Substitutions in a minibinder against a CheW-like protein

The target was a CheW-like domain-containing protein from Nitrospirota, possibly a single domain of it: MLTEGEEIGRGEDRREMDVEAPEDQKNRRVATADRRHENNRQYATFFLDTHYLGVEVENVQEVFTAKAMTPVPLSDPMIAGLINLRGHIIMTIDLRRRLGFDDRPPEDEVMSIVVRTSDGPVNLLVDRIGDVIEVRPDLFESSPPTLESRLKASIDGVYKLEDSLLLALNTELASEVI

The starting design was a helical minibinder of 68 residues: MNEREIRERYRRRGIRLPRAYTLAPMVAEAIGPEERPAFREFVREAIEGNAGEPERANYREALREILR

The site on the target centred on strands bearing the hydrophobic Leu82, Ile83, Ile89, Ile90 and Met91, with Asn84 and His88 alongside. Loops supplied Thr70 to Pro73, Arg86, Gly87, Asp119 and Val177. The binder met this surface mainly through its second and third helices. Below, residues numbered 70 or higher are the target's, and all others are the binder's.

None of these binders was made or assayed, and both the structures and the binding effects are predictions. Each candidate was built on the working design, the best up to that point, and compared with it.

The first candidate changed tyrosine 21 to phenylalanine. Tyr21, in the second helix, lay against the target's Ile89 and hydrogen-bonded to its backbone. With this substitution, the binder was predicted to grip far more loosely than the starting design. It could no longer be placed reliably on the target. Since only a hydroxyl had gone, that hydrogen bond was probably an anchor.

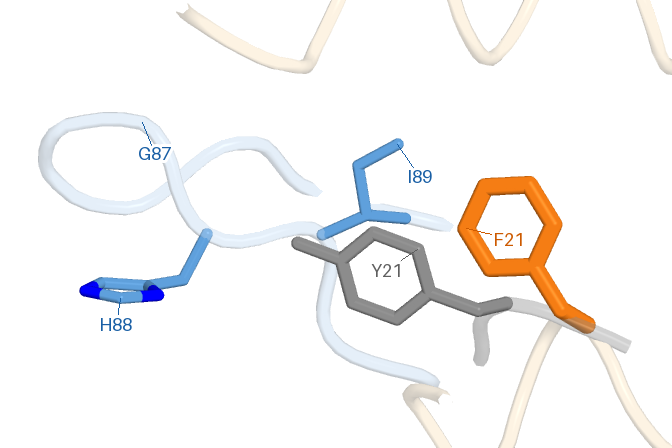
Tyrosine 21 to phenylalanine, with the old side chain in gray, the new one in orange and the target's Gly87, His88 and Ile89 in blue. In every panel, a dashed line is a polar contact in that particular model; the discussion ignores those that don't recur across predictions.

Next came glycine 49 to aspartate, at a third-helix position that only grazed the target's Arg86 and Gly87. This was predicted to weaken binding and was dropped. The modelled complex was too uncertain to show why.

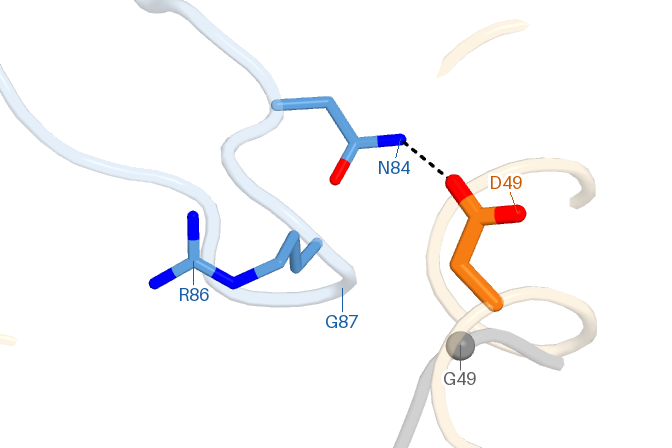
Glycine 49 to aspartate, with the target's Asn84, Arg86 and Gly87.

Arginine 19 to alanine shortened a residue that rested on the target's Met91 and Val177, hydrogen-bonded to the Val177 backbone and bonded through its own backbone to Asp119. For this candidate, predicted binding was much lower. No dependable placement emerged, presumably because alanine offered neither arginine's long aliphatic stem nor its polar tip.

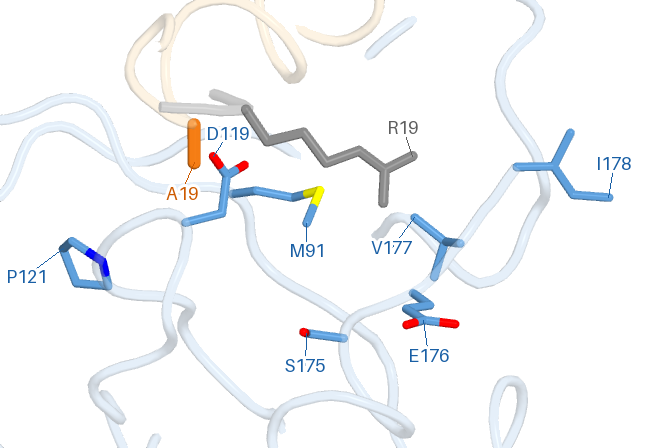
Arginine 19 to alanine, laid onto the earlier pose, with target residues including Met91, Asp119 and Val177.

Valine 27 to tryptophan altered the second helix where it met the target's Val72 and Pro73. The substitution gave a computed affinity that was severely compromised. The binder's position became uncertain, and my guess was that an indole was too large for the space beside that loop.

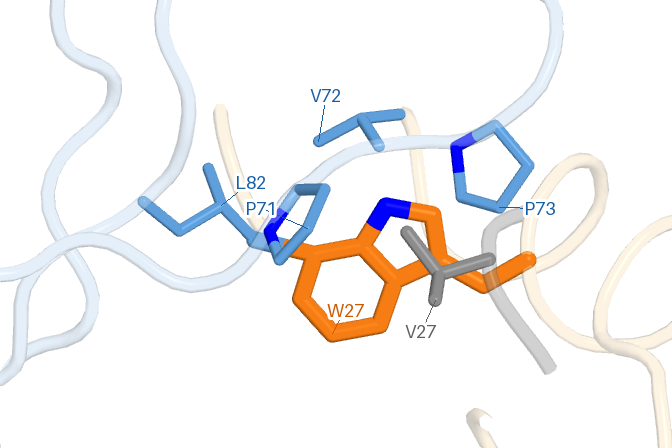
Valine 27 to tryptophan, with the target's Pro71, Val72, Pro73 and Leu82.

The next candidate combined valine 43 to isoleucine, glycine 49 to aspartate and arginine 56 to tyrosine. Val43 had no lasting target contact, Gly49 brushed Arg86 and Gly87, and Arg56 leaned on His88 from a binder loop. Modelled binding moved sharply upward, and this became the working design. Asp49 hydrogen-bonded to Asn84, Tyr56 lay against His88, and Asn50 settled onto Gly87, while Ile43 stayed off the target. An aromatic ring may suit the histidine well, but no single substitution could take the credit. Asp49 had been unfavorable alone, so its effect may have depended on its companions.

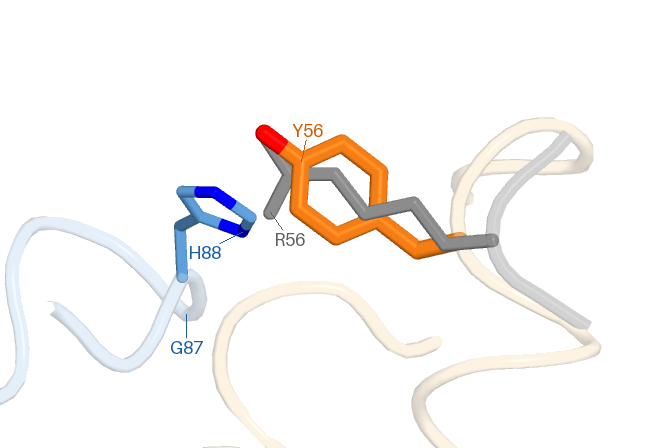
Arginine 56 to tyrosine, with the target's Gly87 and His88.

Arginine 16 to glutamine, aspartate 49 to threonine and tyrosine 56 to glutamine followed together. In this working design, the loop residue Arg16 only skimmed the target's Ser118 and Asp119, while Asp49 bonded to Asn84 and Tyr56 met His88. Once these were made, the binder was expected to hold on far less tightly. Gln16 grazed Asp119, Gln56 still met His88, and Thr49 lay against Arg86 and Gly87 without the Asn84 bond. Ile31 also lost contact with Pro73, and Phe42 with Thr70, suggesting a disturbance across the interface.

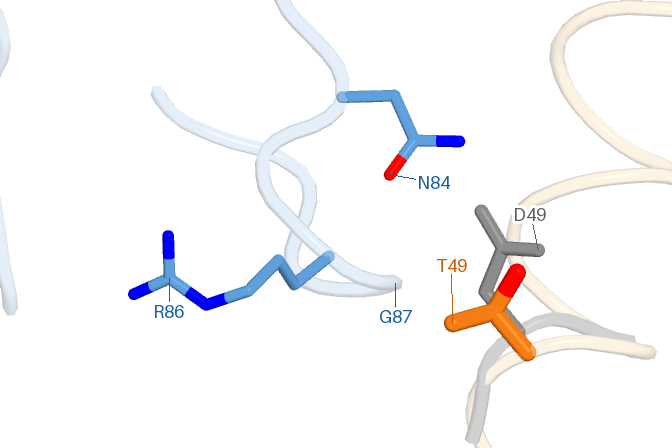
Aspartate 49 to threonine, with the target's Asn84, Arg86 and Gly87.

Glutamate 53 to aspartate was paired with tyrosine 59 to leucine. Glu53 sat in a loop without a regular target partner, and Tyr59, in the fourth helix, touched His88. The pair was predicted to strengthen binding and was carried forward. Neither new residue held a contact with the target, so the contacts did not explain the gain.

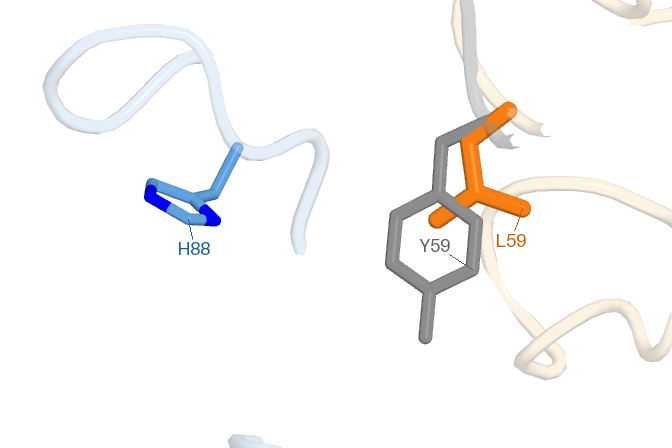
Tyrosine 59 to leucine, with the target's His88.

Another candidate changed isoleucine 6 to leucine, glycine 14 to glutamine and phenylalanine 42 to isoleucine. Ile6, in the first helix, and Gly14, in a loop, lay outside the interface, whereas Phe42 reached from the third helix to the target's Thr70, Leu82, Ile83, Asn84 and Ile89. Computed binding was far lower, with no trustworthy arrangement of the complex. Loss of the broad ring was the obvious suspect, although replacing a loop glycine could also have strained the fold.

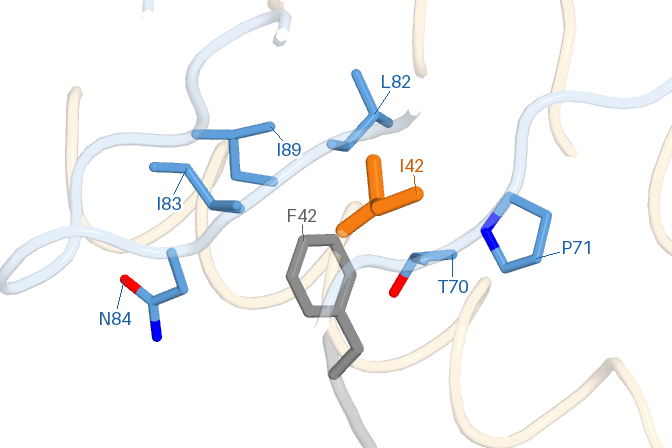
Phenylalanine 42 to isoleucine, laid onto the earlier pose, with target residues including Thr70, Leu82, Ile83, Asn84 and Ile89.

Aspartate 49 to glutamate came with leucine 63 to isoleucine. Asp49 bonded to the target's Asn84, and Leu63 reached Ile89 from the fourth helix. Together they gave a greatly reduced predicted affinity. The binder found no convincing placement. A longer acid might have overshot Asn84, or a beta-branched residue might have fitted poorly beside Ile89.

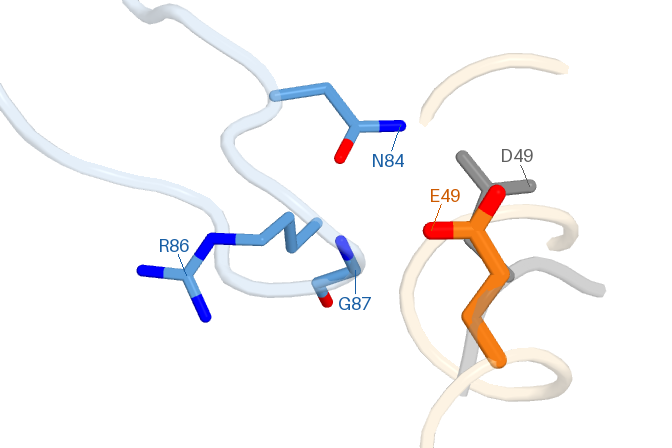
Aspartate 49 to glutamate, with the target's Asn84, Arg86 and Gly87.

Tyrosine 21 to phenylalanine returned alongside glutamate 45 to alanine and tyrosine 56 to asparagine. Tyr21 held the target's Ile89, Glu45 brushed Asn84 from the third helix, and Tyr56 rested on His88. Modelled binding moved steeply downward. The complex was again poorly defined, and the missing Tyr21 hydroxyl may have been enough, given its effect alone.

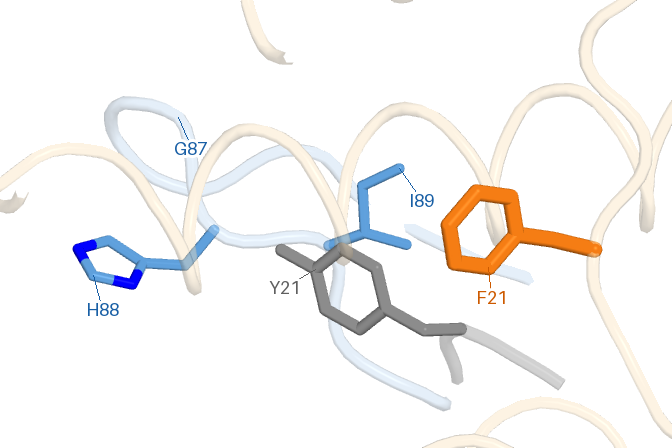
Tyrosine 21 to phenylalanine, laid onto the earlier pose, with the target's Gly87, His88 and Ile89.

Proline 25 to leucine changed a second-helix residue with no persistent target contact. With it, the binder was predicted to grip more tightly, and Leu25 joined the working design. The leucine also stayed off the target, and Ala30 lost its contact with Pro73. Nothing at the interface accounted for the gain, though replacing proline restores a backbone NH and may have steadied the helix.

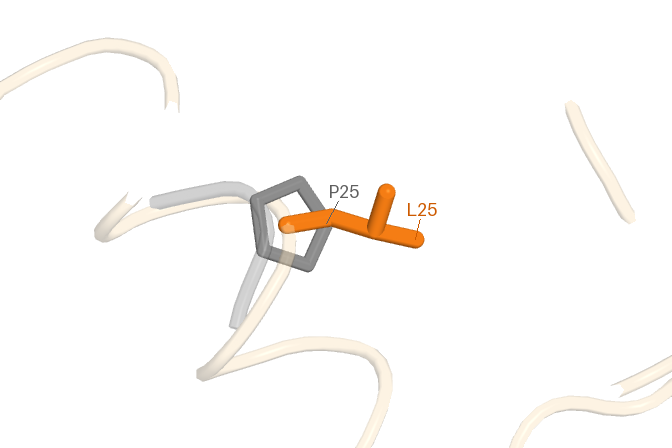
Proline 25 to leucine, with no target residue near enough to be drawn.

Tyrosine 21 to leucine, phenylalanine 42 to lysine and alanine 46 to threonine were then combined. All three original residues touched the target's Ile89, with Phe42 also spanning Thr70 and Leu82 to Asn84. The set was predicted to weaken binding greatly, and no reliable complex emerged. Losing the hydroxyl, putting a charge on a hydrophobic patch and crowding Ile89 could each have contributed.

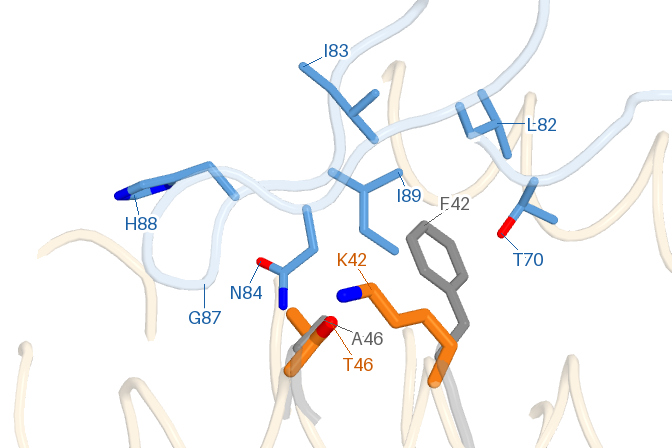
Phenylalanine 42 to lysine and alanine 46 to threonine, laid onto the earlier pose, with target residues including Leu82, Asn84 and Ile89.

Phenylalanine 42 to leucine was tried with glutamate 45 to arginine. Phe42 covered the same broad patch, while Glu45 just reached the target's Asn84. For this pair, predicted binding was much lower. Leu42 kept Ile83, Asn84 and Ile89 but lost Thr70 and Leu82, Arg45 remained marginal, and Ala46 picked up Gly87. Leucine seemed too small to stand in for the ring, though the charge reversal may also have mattered.

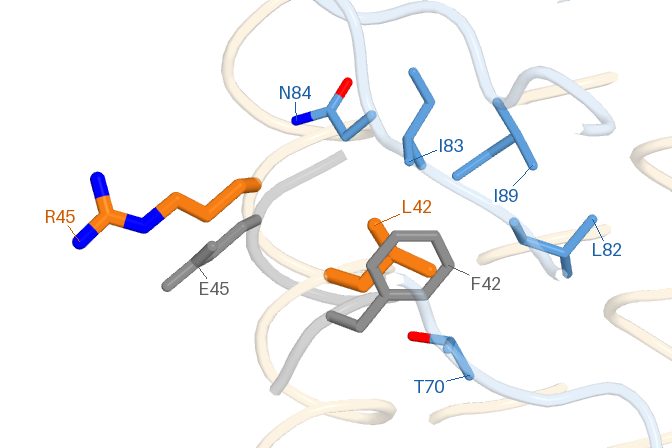
Phenylalanine 42 to leucine and glutamate 45 to arginine, with the target's Thr70, Leu82, Ile83, Asn84 and Ile89.

Tyrosine 21 to arginine and aspartate 49 to glutamate changed the hydrogen-bond partners of the target's Ile89 and Asn84, respectively. They gave a far poorer computed affinity. Arg21 made no lasting contact, and Glu49 lay against Gly87 without bonding to Asn84. Glu45 and Ala46 also met Gly87, and Phe42 left Ile89 while its backbone bonded to Asn84. Asn50 no longer rested on Gly87, nor Tyr56 on His88. I read this as the binder slipping once both original bonds were gone.

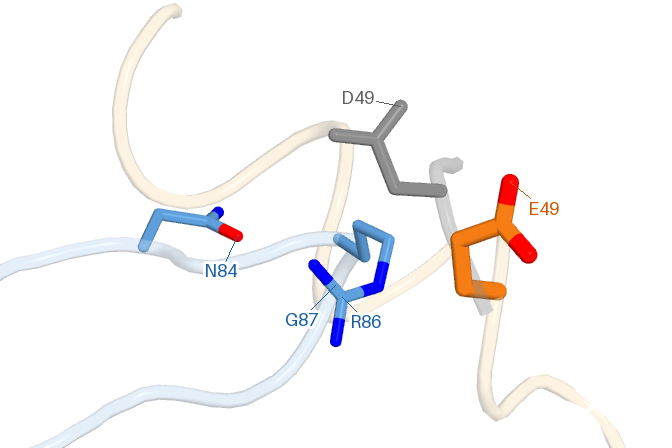
Aspartate 49 to glutamate, beside the target's Asn84, Arg86 and Gly87.

Proline 18 to arginine was coupled with glutamate 45 to serine. Pro18, in a loop, skimmed the target's Asp119, as Glu45 did Asn84. Modelled binding moved neither appreciably up nor down, and the working design was retained. Arg18 lay against Asp119 and Gly120, and Ser45 still grazed Asn84. Extra contact at this rim apparently added little, unless the two effects cancelled.

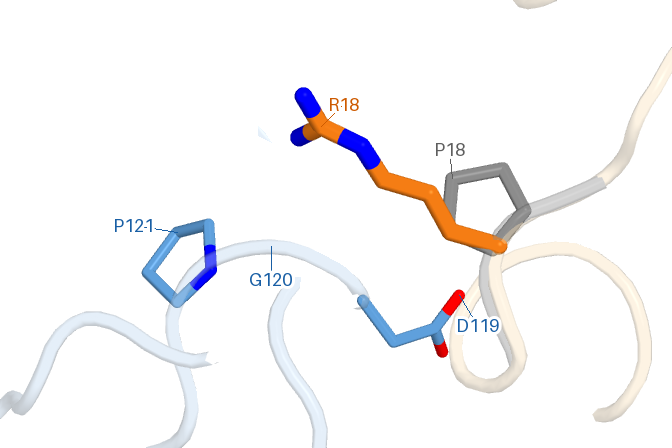
Proline 18 to arginine, with the target's Asp119, Gly120 and Pro121.

Arginine 16 to tyrosine came with glutamate 45 to leucine and asparagine 50 to tyrosine. Here Arg16 formed a salt bridge with the target's Asp119, Glu45 brushed Asn84, and Asn50, in the third helix, touched Gly87 and bonded to its backbone. So changed, the binder was predicted to grip more loosely. Tyr16 hydrogen-bonded to Asp119, Leu45 stayed marginal, and Tyr50 kept both Gly87 interactions while adding His88. Trading the salt bridge for a neutral donor was a plausible cost, but it was not isolated.

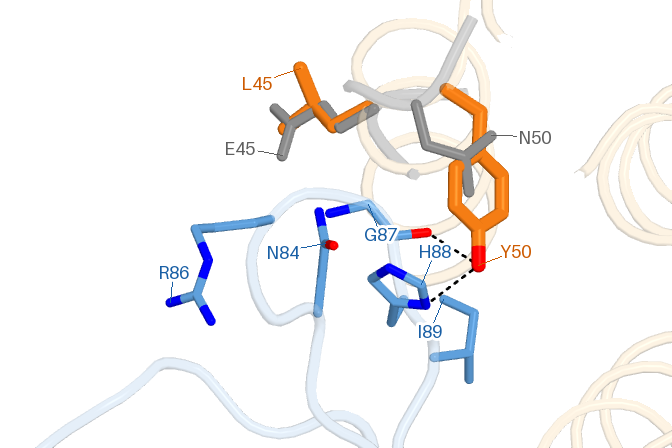
Asparagine 50 to tyrosine and glutamate 45 to leucine, with target residues including Asn84, Gly87 and His88.

The best design overall, predicted to bind far better than the start through a confidently modelled interface, carried Leu25, Ile43, Asp49, Asp53, Tyr56 and Leu59: MNEREIRERYRRRGIRLPRAYTLALMVAEAIGPEERPAFREFIREAIEDNAGDPEYANLREALREILR

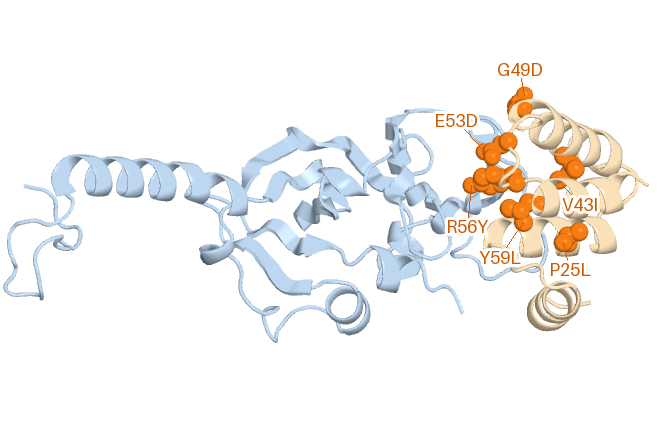
The final complex, with the target in pale blue, the binder in pale orange and the side chains that differ from the start as orange spheres.

The predictions favored a binder built around the target's Ile89. That meant tyrosine at 21, with its hydroxyl for the target backbone, and phenylalanine at 42 to span the hydrophobic patch, supported by small alanines at 20 and 46 and leucines at 23 and 63. At the edges, they favored a long arginine at 19 along Met91 and Val177 and a compact valine at 27 against Val72 and Pro73. The best design also paired Asp49 with Asn84, Asn50 with Gly87 and Arg16 with Asp119, while Tyr56 both touched and hydrogen-bonded to His88, although support for these came from combined substitutions.

The predictions argued against removing the Tyr21 hydroxyl, truncating Arg19 or putting a bulky ring at 27 and, less cleanly, against replacing Phe42 with a nonaromatic residue or Asp49 with glutamate or threonine. They also favored leucine over proline at 25, away from the target, so the helix carrying the contacts deserved attention along with the contacts themselves.